Mutating an antibody Fv against a HicB-like antitoxin

A lone cysteine sat on a strand at the binding site of the target, a bacterial HicB-like antitoxin domain-containing protein. Nearby ran a helix bearing both acidic and hydrophobic side chains.

Target sequence: MKGKYKIIIEWSQEDNAFVVSLPDIEVMQPCTHGESYQEALENAQDVLELLEEVYKQEEKSLPQPTFYG

Starting antibody Fv: VH: EVQLVQSGAEVKKPGASVKVSCKASGYSFRDYNMHWVRQAPGQGLEWIGYIWVIPGLATYRRKFQGRVTMTADTSTSTVYMELSSLRSEDTAVYYCARNPRRHAYFDYWGQGTLVTVSS VL: DVQVTQSPSSLSASVGDRVTITCRSSQSLLDSDGKNYLSWYLHKPGKAPQLLIYEASNRHSGVPDRFSGSGSGTDFTLTISSLQPEDFATYYCQQSVYRQWTFGQGTKVEIK

Structure prediction before any mutation:
Amino acid sequence: MKGKYKIIIEWSQEDNAFVVSLPDIEVMQPCTHGESYQEALENAQDVLELLEEVYKQEEKSLPQPTFYG
Amino acid sequence: EVQLVQSGAEVKKPGASVKVSCKASGYSFRDYNMHWVRQAPGQGLEWIGYIWVIPGLATYRRKFQGRVTMTADTSTSTVYMELSSLRSEDTAVYYCARNPRRHAYFDYWGQGTLVTVSS
Amino acid sequence: DVQVTQSPSSLSASVGDRVTITCRSSQSLLDSDGKNYLSWYLHKPGKAPQLLIYEASNRHSGVPDRFSGSGSGTDFTLTISSLQPEDFATYYCQQSVYRQWTFGQGTKVEIK
């Protein structure tokens, strides 16, 4: 699954949590959160695993990641 | 107090669609997944699928793939399950069930919605 | 896919009896984190199912002490140490492995 997708983790004062965005992916954003950077990253990886299953179930190809540069 | 309140009973004809709602309250909606489980008359519990209410991603049991759609509205803390191309075999009580993320159980359930499919 | 099968399908018992229900899985439910992903539910007609036991042996909050779960791997047991009139219901085991969620066929416990 490690498709090299961008993961953005930001502190949200409103939510009192670290919120996660996956800008390469067309899903609701922010797509998850955590109480720490580590928890937020783990939850982001879980979303990516779920995304892979959803795309497989719908017989779609995963979107191409975008890279630095 | 955690509550899952479902929409009322529905009577449908074969070939129609039904959309059942499940309004959540008393907990942080974003921290839990929502599952749908049904029970046909005289039968056991049957898992249909689930949705991560954020980011709105759902997966379904293969049997229902193509006929079921699950969606969530975070502004109202409500999950919906729509089942199309209804058949008499779809007559059942439909439950929403809350699943804590990273755990493998359903700790709270809605009261159930009876869907009757009859000609 | 992982299948779970309950035994017996039904039973009749008297108040005060010890009741044992088994659940057997086609594959191990013991995950790499050391947990068995097997839960037990109680379901009465006209009511929502209720969680009794999670992770094979942990009693959910508010569940009476007479309910206990045991087992590991492929074989699991729900025990009701002293059956009460309110315990007549259908009981279900449920597994979740690899994002598959399946219930056993149910065990109906009838009070005589």
């Amino acid at each position: 699954m490690k498709g090299k997708y961008k993961i953005i983790i930001e502190w949200s004062q409103e939510d009192n949590a670290f919120v996660v965005s996956l800008p390469d992916i067309e899903v609701m954003q922010p797509c998850t959160h955590g109480e720490s950077y580590q928890e937020a990253l783990e939850n982001a990886q879980d979303v990516l695993e779920l995304l892979e299953e959803v795309y497989k179930q719908e017989e779609k190809s995963l979107p191409q990641p975008t890279f630095y540069g | 107090e955690v509550q899952l309140v479902q929409s009322g009973a529905e009577v449908k004809k074969p070939g129609a669609s039904v959309k059942v709602s499940c309004k959540a309250s008393g907990y942080s909606f974003r921290d839990y997944n929502m599952h749908w489980v049904r029970q046909a008359p005289g039968q056991g519990l049957e898992w249909i699928g689930y949705i991560w209410v954020i980011p709105g991603l759902a997966t379904y049991r293969r049997k229902f793939q193509g006929r079921v759609t699950m969606t969530a509205d975070t502004s109202t803390s409500t999950v919906y399950m729509e089942l199309s191309s209804l058949r008499s075999e779809d007559t059942a009580v439909y439950y929403c069930a809350r699943n804590p993320r990273r755990h493998a159980y359903f700790d709270y359930w809605g009261q159930g919605t009876l869907v009757t499919v009859s000609s | 896919d992982v299948q779970v099968t309950q035994s017996p399908s039904s039973l009749s018992a008297s108040v005060g009896d010890r009741v044992t229900i088994t659940c057997r899985s086609s594959q191990s439910l013991l995950d790499s984190d050391g947990k068995n992903y097997l839960s037990w539910y109680l379901h009465k007609p006209g009511k929502a199912p209720q969680l009794l036991i999670y992770e094979a042996s942990n009693r959910h909050s508010g569940v009476p002490d007479r309910f206990s779960g045991s087992g590991s791997g492929t074989d699991f047991t729900l025990t009701i140490s002293s059956l009460q009139p309110e315990d007549f219901a259908t009981y279900y085991c449920q597994q979740s492995v690899y994002r598959q969620w399946t219930f056993g066929q149910g065990t109906k416990v009838e009070i005589k």

All structures and binding effects described here were predicted by computation, not measured. Residues are numbered sequentially along each chain. Each variant was made from and compared with the template, the best design up to that point.

1. Heavy-chain Y50H and R102W replaced a CDR-H2 tyrosine that grazed target L50 and a CDR-H3 arginine that bonded to target N43 and D46. The pair was computed to be unfavorable. No reliable pose emerged, but tryptophan could not have kept the salt bridge to D46.

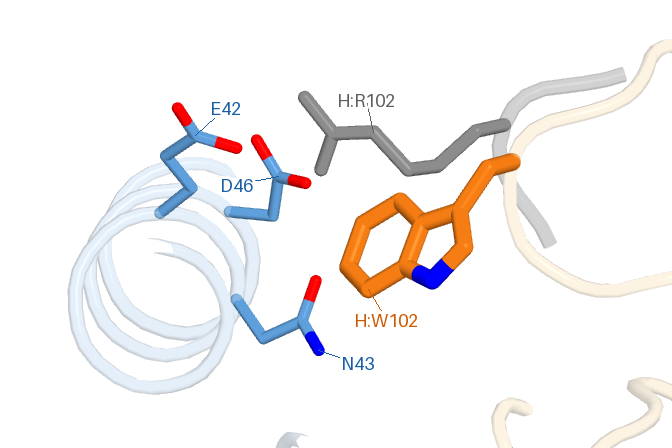
Heavy-chain R102W is laid onto the template's pose, with the old side chain gray, the new one orange and target E42, N43 and D46 blue. Only one of the repeated predictions is pictured each time, with dashes for its possible hydrogen bonds; the description keeps to bonds found in a majority of the models.

2. Heavy-chain I54V and P55N altered two CDR-H2 residues resting against target M28 and C31, the proline also reaching V27 and V47. The prediction was unfavorable. The binding geometry was uncertain, though a polar asparagine may have suited this hydrophobic patch poorly.

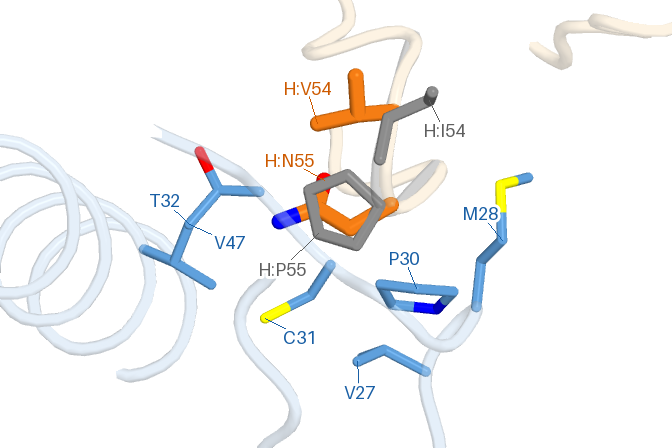
Heavy-chain I54V and P55N are overlaid on the template's pose near target V27, M28, C31 and V47.

3. Heavy-chain W52H shrank a CDR-H2 ring lying against target D46, V47 and L50, while heavy-chain H103R changed a CDR-H3 residue with no steady contact. This variant was computed to be strongly favorable and became the template. H52 still touched D46 and L50, and R103 had no stable partner. Heavy-chain T59 gained target L50 and heavy-chain R101 gained target H33, although heavy-chain salt bridges to target D15 and D46 were lost. The smaller ring may have let the loops settle differently, but neither mutation was tested alone.

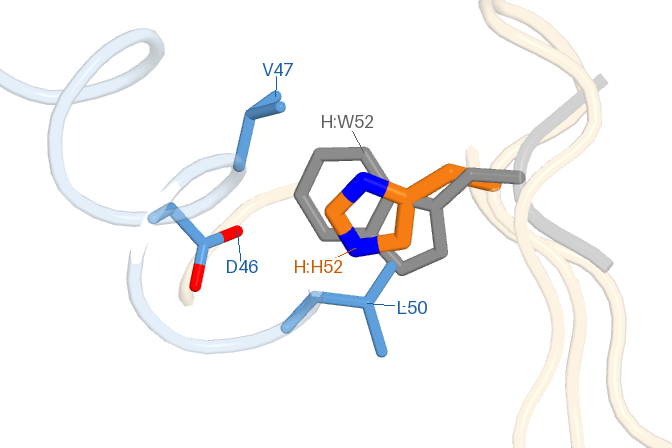
Heavy-chain W52H is shown with target D46, V47 and L50.

4. Heavy-chain P55A removed the proline beside target V27, M28 and C31, and light-chain R99I removed CDR-L3 salt bridges to target D46 and E49. The computed effect was unfavorable. A55 made a backbone hydrogen bond with M28 and I99 touched target E53, perhaps too little to repay the lost charge pairs.

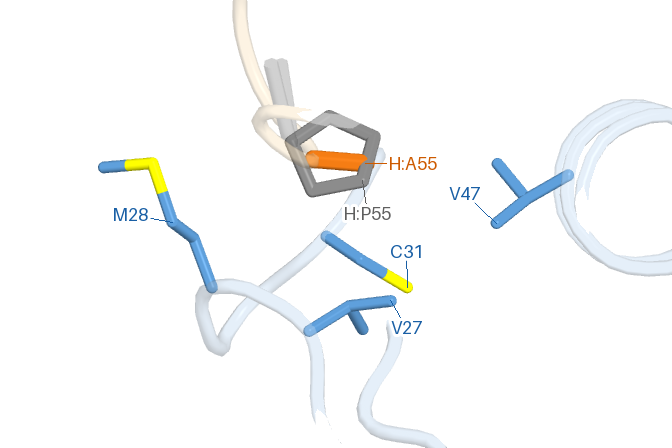
Heavy-chain P55A is shown with target V27, M28, C31 and V47.

5. Heavy-chain D31E lengthened a CDR-H1 residue hydrogen-bonded to target H33, and heavy-chain I54R replaced the isoleucine against target C31. Together they were computed to be strongly unfavorable. R54 gained a salt bridge to target D15, but E31 approached target E35, and heavy-chain R102 lost its bond to target N43. Repulsion between the glutamates, or the arginine's bulk, may have outweighed the gain.

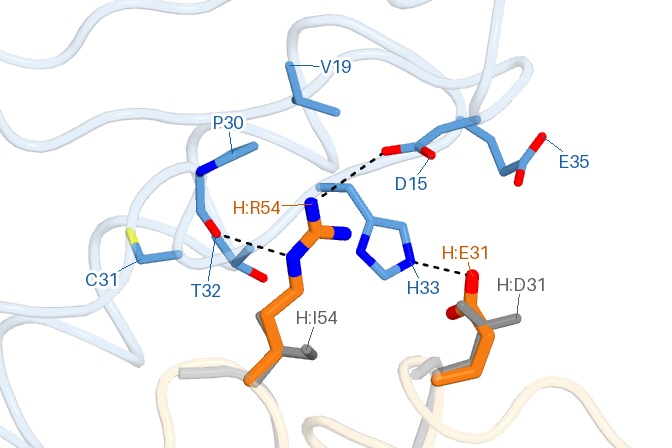
Heavy-chain D31E and I54R appear among target D15, C31, H33 and E35.

6. Heavy-chain L57V shortened a CDR-H2 leucine nestled against target L50, L51 and V54, while heavy-chain R102L removed the partner of target E42, N43 and D46. The prediction was strongly unfavorable, with no dependable pose. Shorter hydrophobic reach and a lost positive charge were both plausible causes.

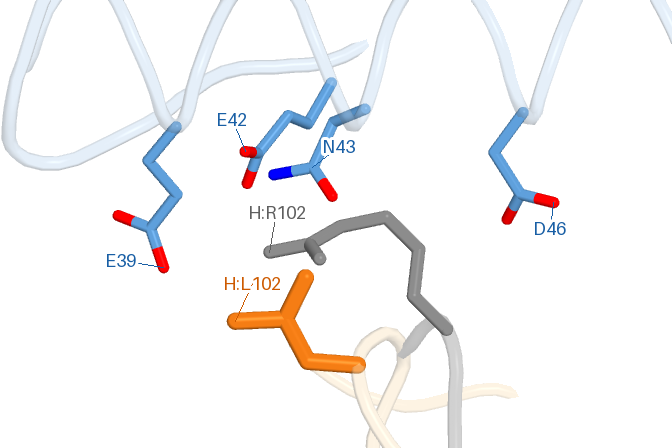
Heavy-chain R102L is laid onto the template's pose beside target E42, N43 and D46.

7. This variant combined heavy-chain H52F, T59S, R101S and R102H. H52 and T59 had lain along the target helix around L50, R101 had bonded to target T32 and H33, and R102 to target E42 and N43. The set was computed to be highly unfavorable. The complex could not be placed reliably, though removing two arginines near an acidic surface probably contributed.

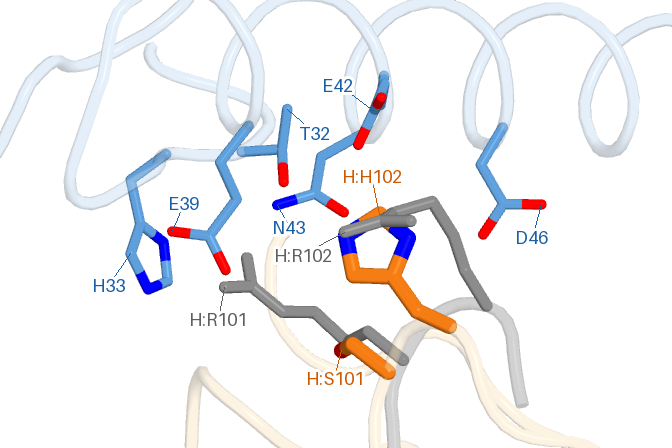
Heavy-chain R101S and R102H are overlaid on the template's pose near target T32, H33, E42 and N43.

8. Heavy-chain D31N, I54E and L57I changed residues touching target H33, C31 and the L50 patch, respectively, and light-chain R99W removed the salt bridges to target D46 and E49. The computed result was strongly unfavorable. Without a trustworthy structure, the cost could not be traced to any one mutation.

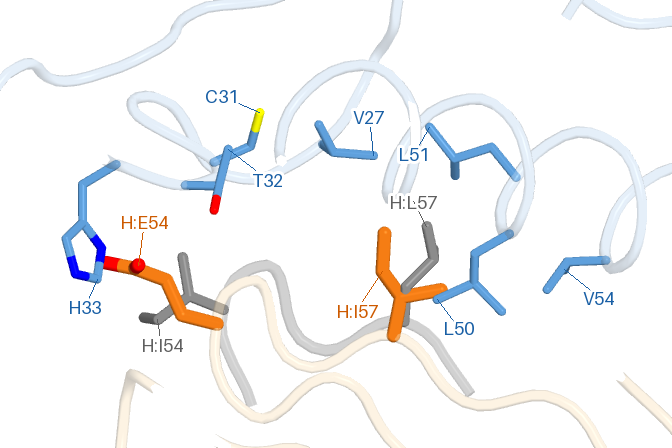
Heavy-chain I54E and L57I are shown with target C31, H33, L50 and L51.

9. Heavy-chain A58I enlarged a CDR-H2 residue that only brushed target V54, and light-chain R99I replaced the arginine paired with target D46 and E49. This combination was computed to be markedly unfavorable. Its pose was unresolved, so crowding and lost charge attraction remained only possible explanations.

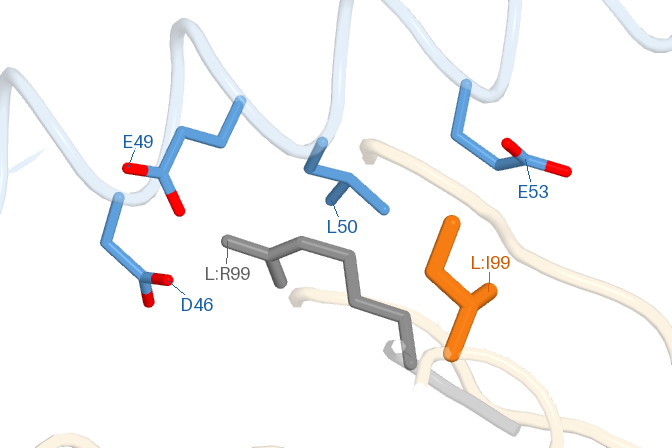
Light-chain R99I is laid onto the template's pose beside target D46, E49, L50 and E53.

10. Heavy-chain Y50L and I54T changed side chains lying against target L50 and C31, respectively. The variant was predicted to be strongly unfavorable. Both new residues kept those partners, and heavy-chain R30 regained a salt bridge to target D15, so the contacts did not explain the result.

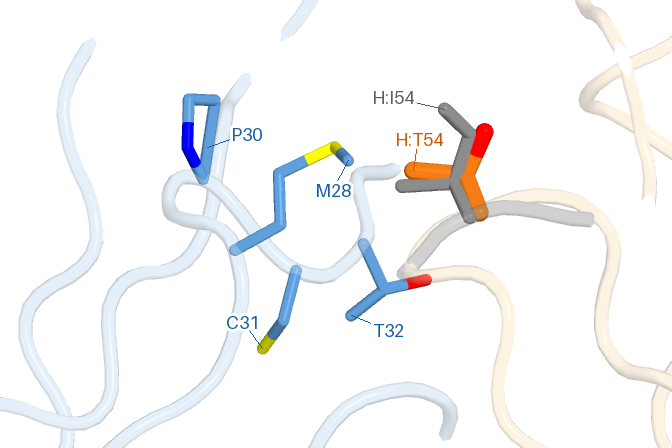
Heavy-chain I54T is shown with target M28, P30, C31 and T32.

11. Heavy-chain I54P and R102L replaced the isoleucine on target C31 and the arginine on target E42, N43 and D46. The computed effect was strongly unfavorable, and no clear binding mode emerged. Proline may have distorted CDR-H2, while leucine offered nothing to the arginine's polar partners.

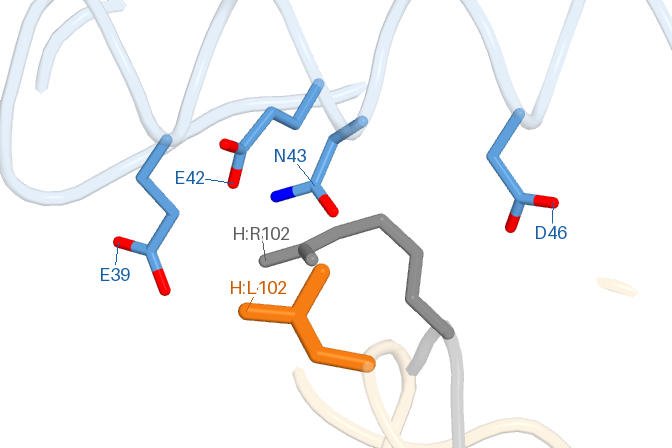
Heavy-chain R102L is overlaid on the template's pose near target E39, E42, N43 and D46.

12. Heavy-chain D31N and R101S altered two residues hydrogen-bonded to target H33, the arginine also bonding to target T32. They were computed to be very unfavorable. The pose was uncertain, but serine was probably too short to stand in for arginine.

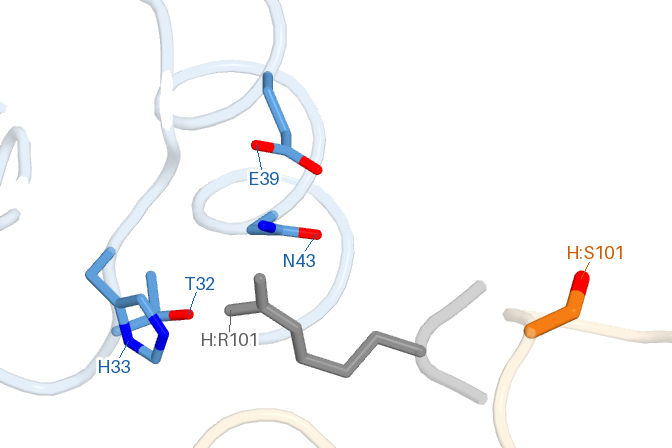
Heavy-chain R101S is laid onto the template's pose beside target T32, H33 and N43.

13. Heavy-chain R30T changed a CDR-H1 residue that skimmed target D15 and H33, and heavy-chain H52F changed the ring against target D46 and L50. The prediction was strongly unfavorable, with no reliable geometry. Both variants containing F52 fared badly, suggesting that a polar ring suited the neighborhood of D46, although each carried other mutations.

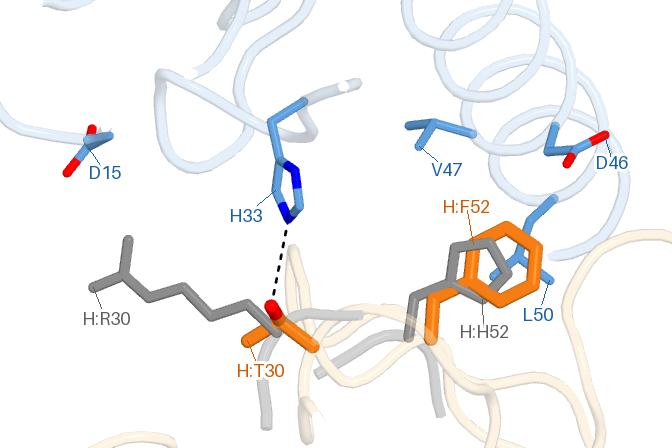
Heavy-chain R30T and H52F appear with target D15, H33, D46 and L50.

14. Heavy-chain I54E and P55A replaced the isoleucine on target C31 and the proline on target V27, M28 and C31. The pair was computed to be favorable and was carried forward as the template. E54 lay against target C31 and T32 and hydrogen-bonded to H33, while A55 made backbone hydrogen bonds with M28 and C31. Unlike proline, alanine has a backbone NH, which probably helped the loop pair with the target strand. Both mutations had appeared in unfavorable variants, a reminder that a combination says little about each member.

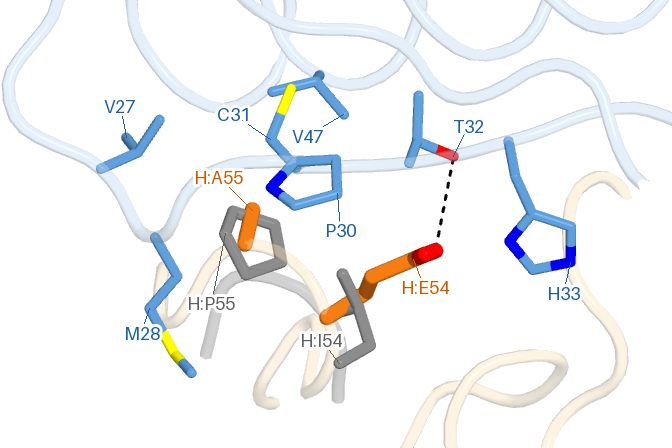
Heavy-chain I54E and P55A are shown with target M28, C31, T32 and H33.

15. Heavy-chain G56Q added a CDR-H2 side chain where glycine grazed target M28, and heavy-chain Y105P changed a CDR-H3 residue without steady contact. The computed effect was about neutral, so the template stayed. Q56 leaned on M28 and heavy-chain R102 paired with target E49. Hydrogen bonds lost by heavy-chain A55 and R101 may have offset these gains.

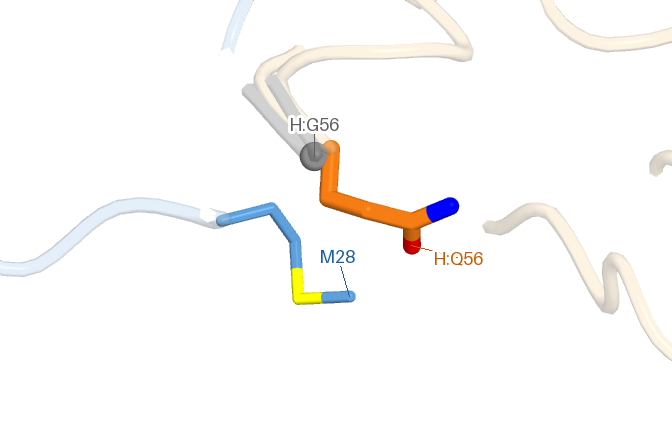
Heavy-chain G56Q is shown beside target M28.

16. Heavy-chain Y105P, at a position with no stable target partner, was joined by light-chain R99I, which removed a salt bridge to target E49. This variant was computed to be unfavorable. I99 rested on target E49, L50 and E53, and heavy-chain R102 took over the bridge. However, heavy-chain R101 lost its bonds to target T32 and H33, a possible source of the cost.

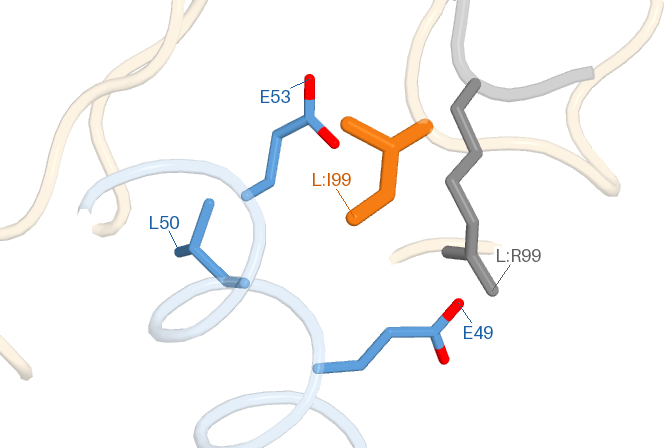
Light-chain R99I is shown with target E49, L50 and E53.

17. Heavy-chain D31S, G56Q and Y105P were combined with light-chain R99I. D31 had bonded to target H33, G56 had grazed target M28, Y105 had lacked a steady partner, and R99 had paired with target E49. The combination was computed to be favorable and became the template. S31 kept the H33 bond, I99 touched target E49 and E53, and heavy-chain R102 bridged to E49. Heavy-chain R101 again lost its bonds to the strand but now reached target N43. That rearrangement, or one less negative charge facing an acidic target, may have helped. D31S was the only new mutation, but no variant isolated it.

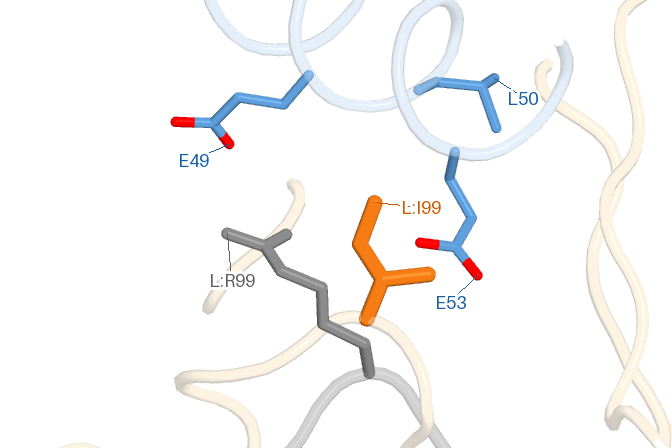
Light-chain R99I appears beside target E49, L50 and E53.

18. Heavy-chain E54I and R103H restored two starting residues. E54 had hydrogen-bonded to target H33, and R103 by now formed a salt bridge with target E49. The reversal was computed to be unfavorable. I54 still touched target C31 and T32, but both polar interactions vanished, as did the backbone bond from heavy-chain A55 to C31. Those losses probably accounted for the decline.

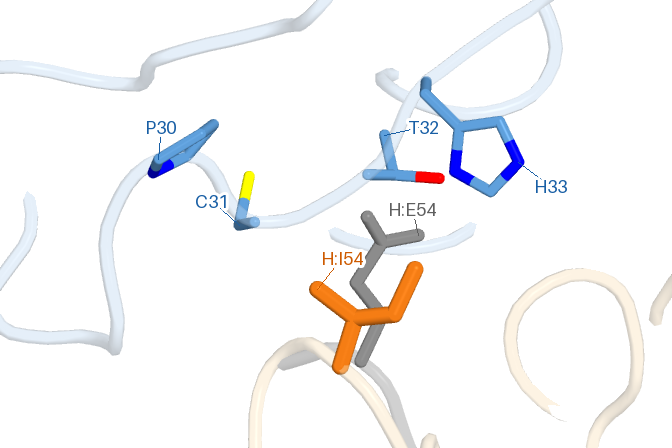
Heavy-chain E54I is shown with target P30, C31, T32 and H33.

The best design was variant 17, computed to be far more favorable than the start, with a confidently predicted interface. It carried heavy-chain D31S, W52H, I54E, P55A, G56Q, H103R and Y105P, plus light-chain R99I.

Final sequence: VH: EVQLVQSGAEVKKPGASVKVSCKASGYSFRSYNMHWVRQAPGQGLEWIGYIHVEAQLATYRRKFQGRVTMTADTSTSTVYMELSSLRSEDTAVYYCARNPRRRAPFDYWGQGTLVTVSS VL: DVQVTQSPSSLSASVGDRVTITCRSSQSLLDSDGKNYLSWYLHKPGKAPQLLIYEASNRHSGVPDRFSGSGSGTDFTLTISSLQPEDFATYYCQQSVYIQWTFGQGTKVEIK

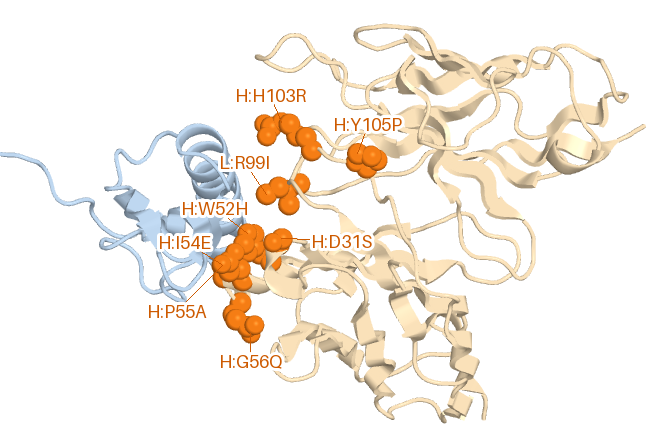
The final complex is shown with the target pale blue, the binder pale orange and the side chains that differ from the start as orange spheres.

At the target strand from C31 to H33, the predictions favored hydrogen bonding: serine at heavy-chain 31 and glutamate at 54 for H33, and alanine at 55 with its backbone free to pair with C31. Around target L50, they favored a hydrophobic face built from heavy-chain Y50, L57 and T59, with a compact, polar histidine at 52. For target E42, N43, D46 and E49, they favored arginines at heavy-chain 101 to 103. Heavy-chain Y60 and Q65 held target Q57, and light-chain I99 and Q100 met target E53.

The predictions disfavored variants that removed heavy-chain R101 or R102, replaced Y50 or L57, or put phenylalanine at 52 or glutamate at 31. Losing light-chain R99 was favorable in only one combination. Because every variant carried several mutations, these preferences applied most securely to the combinations tested.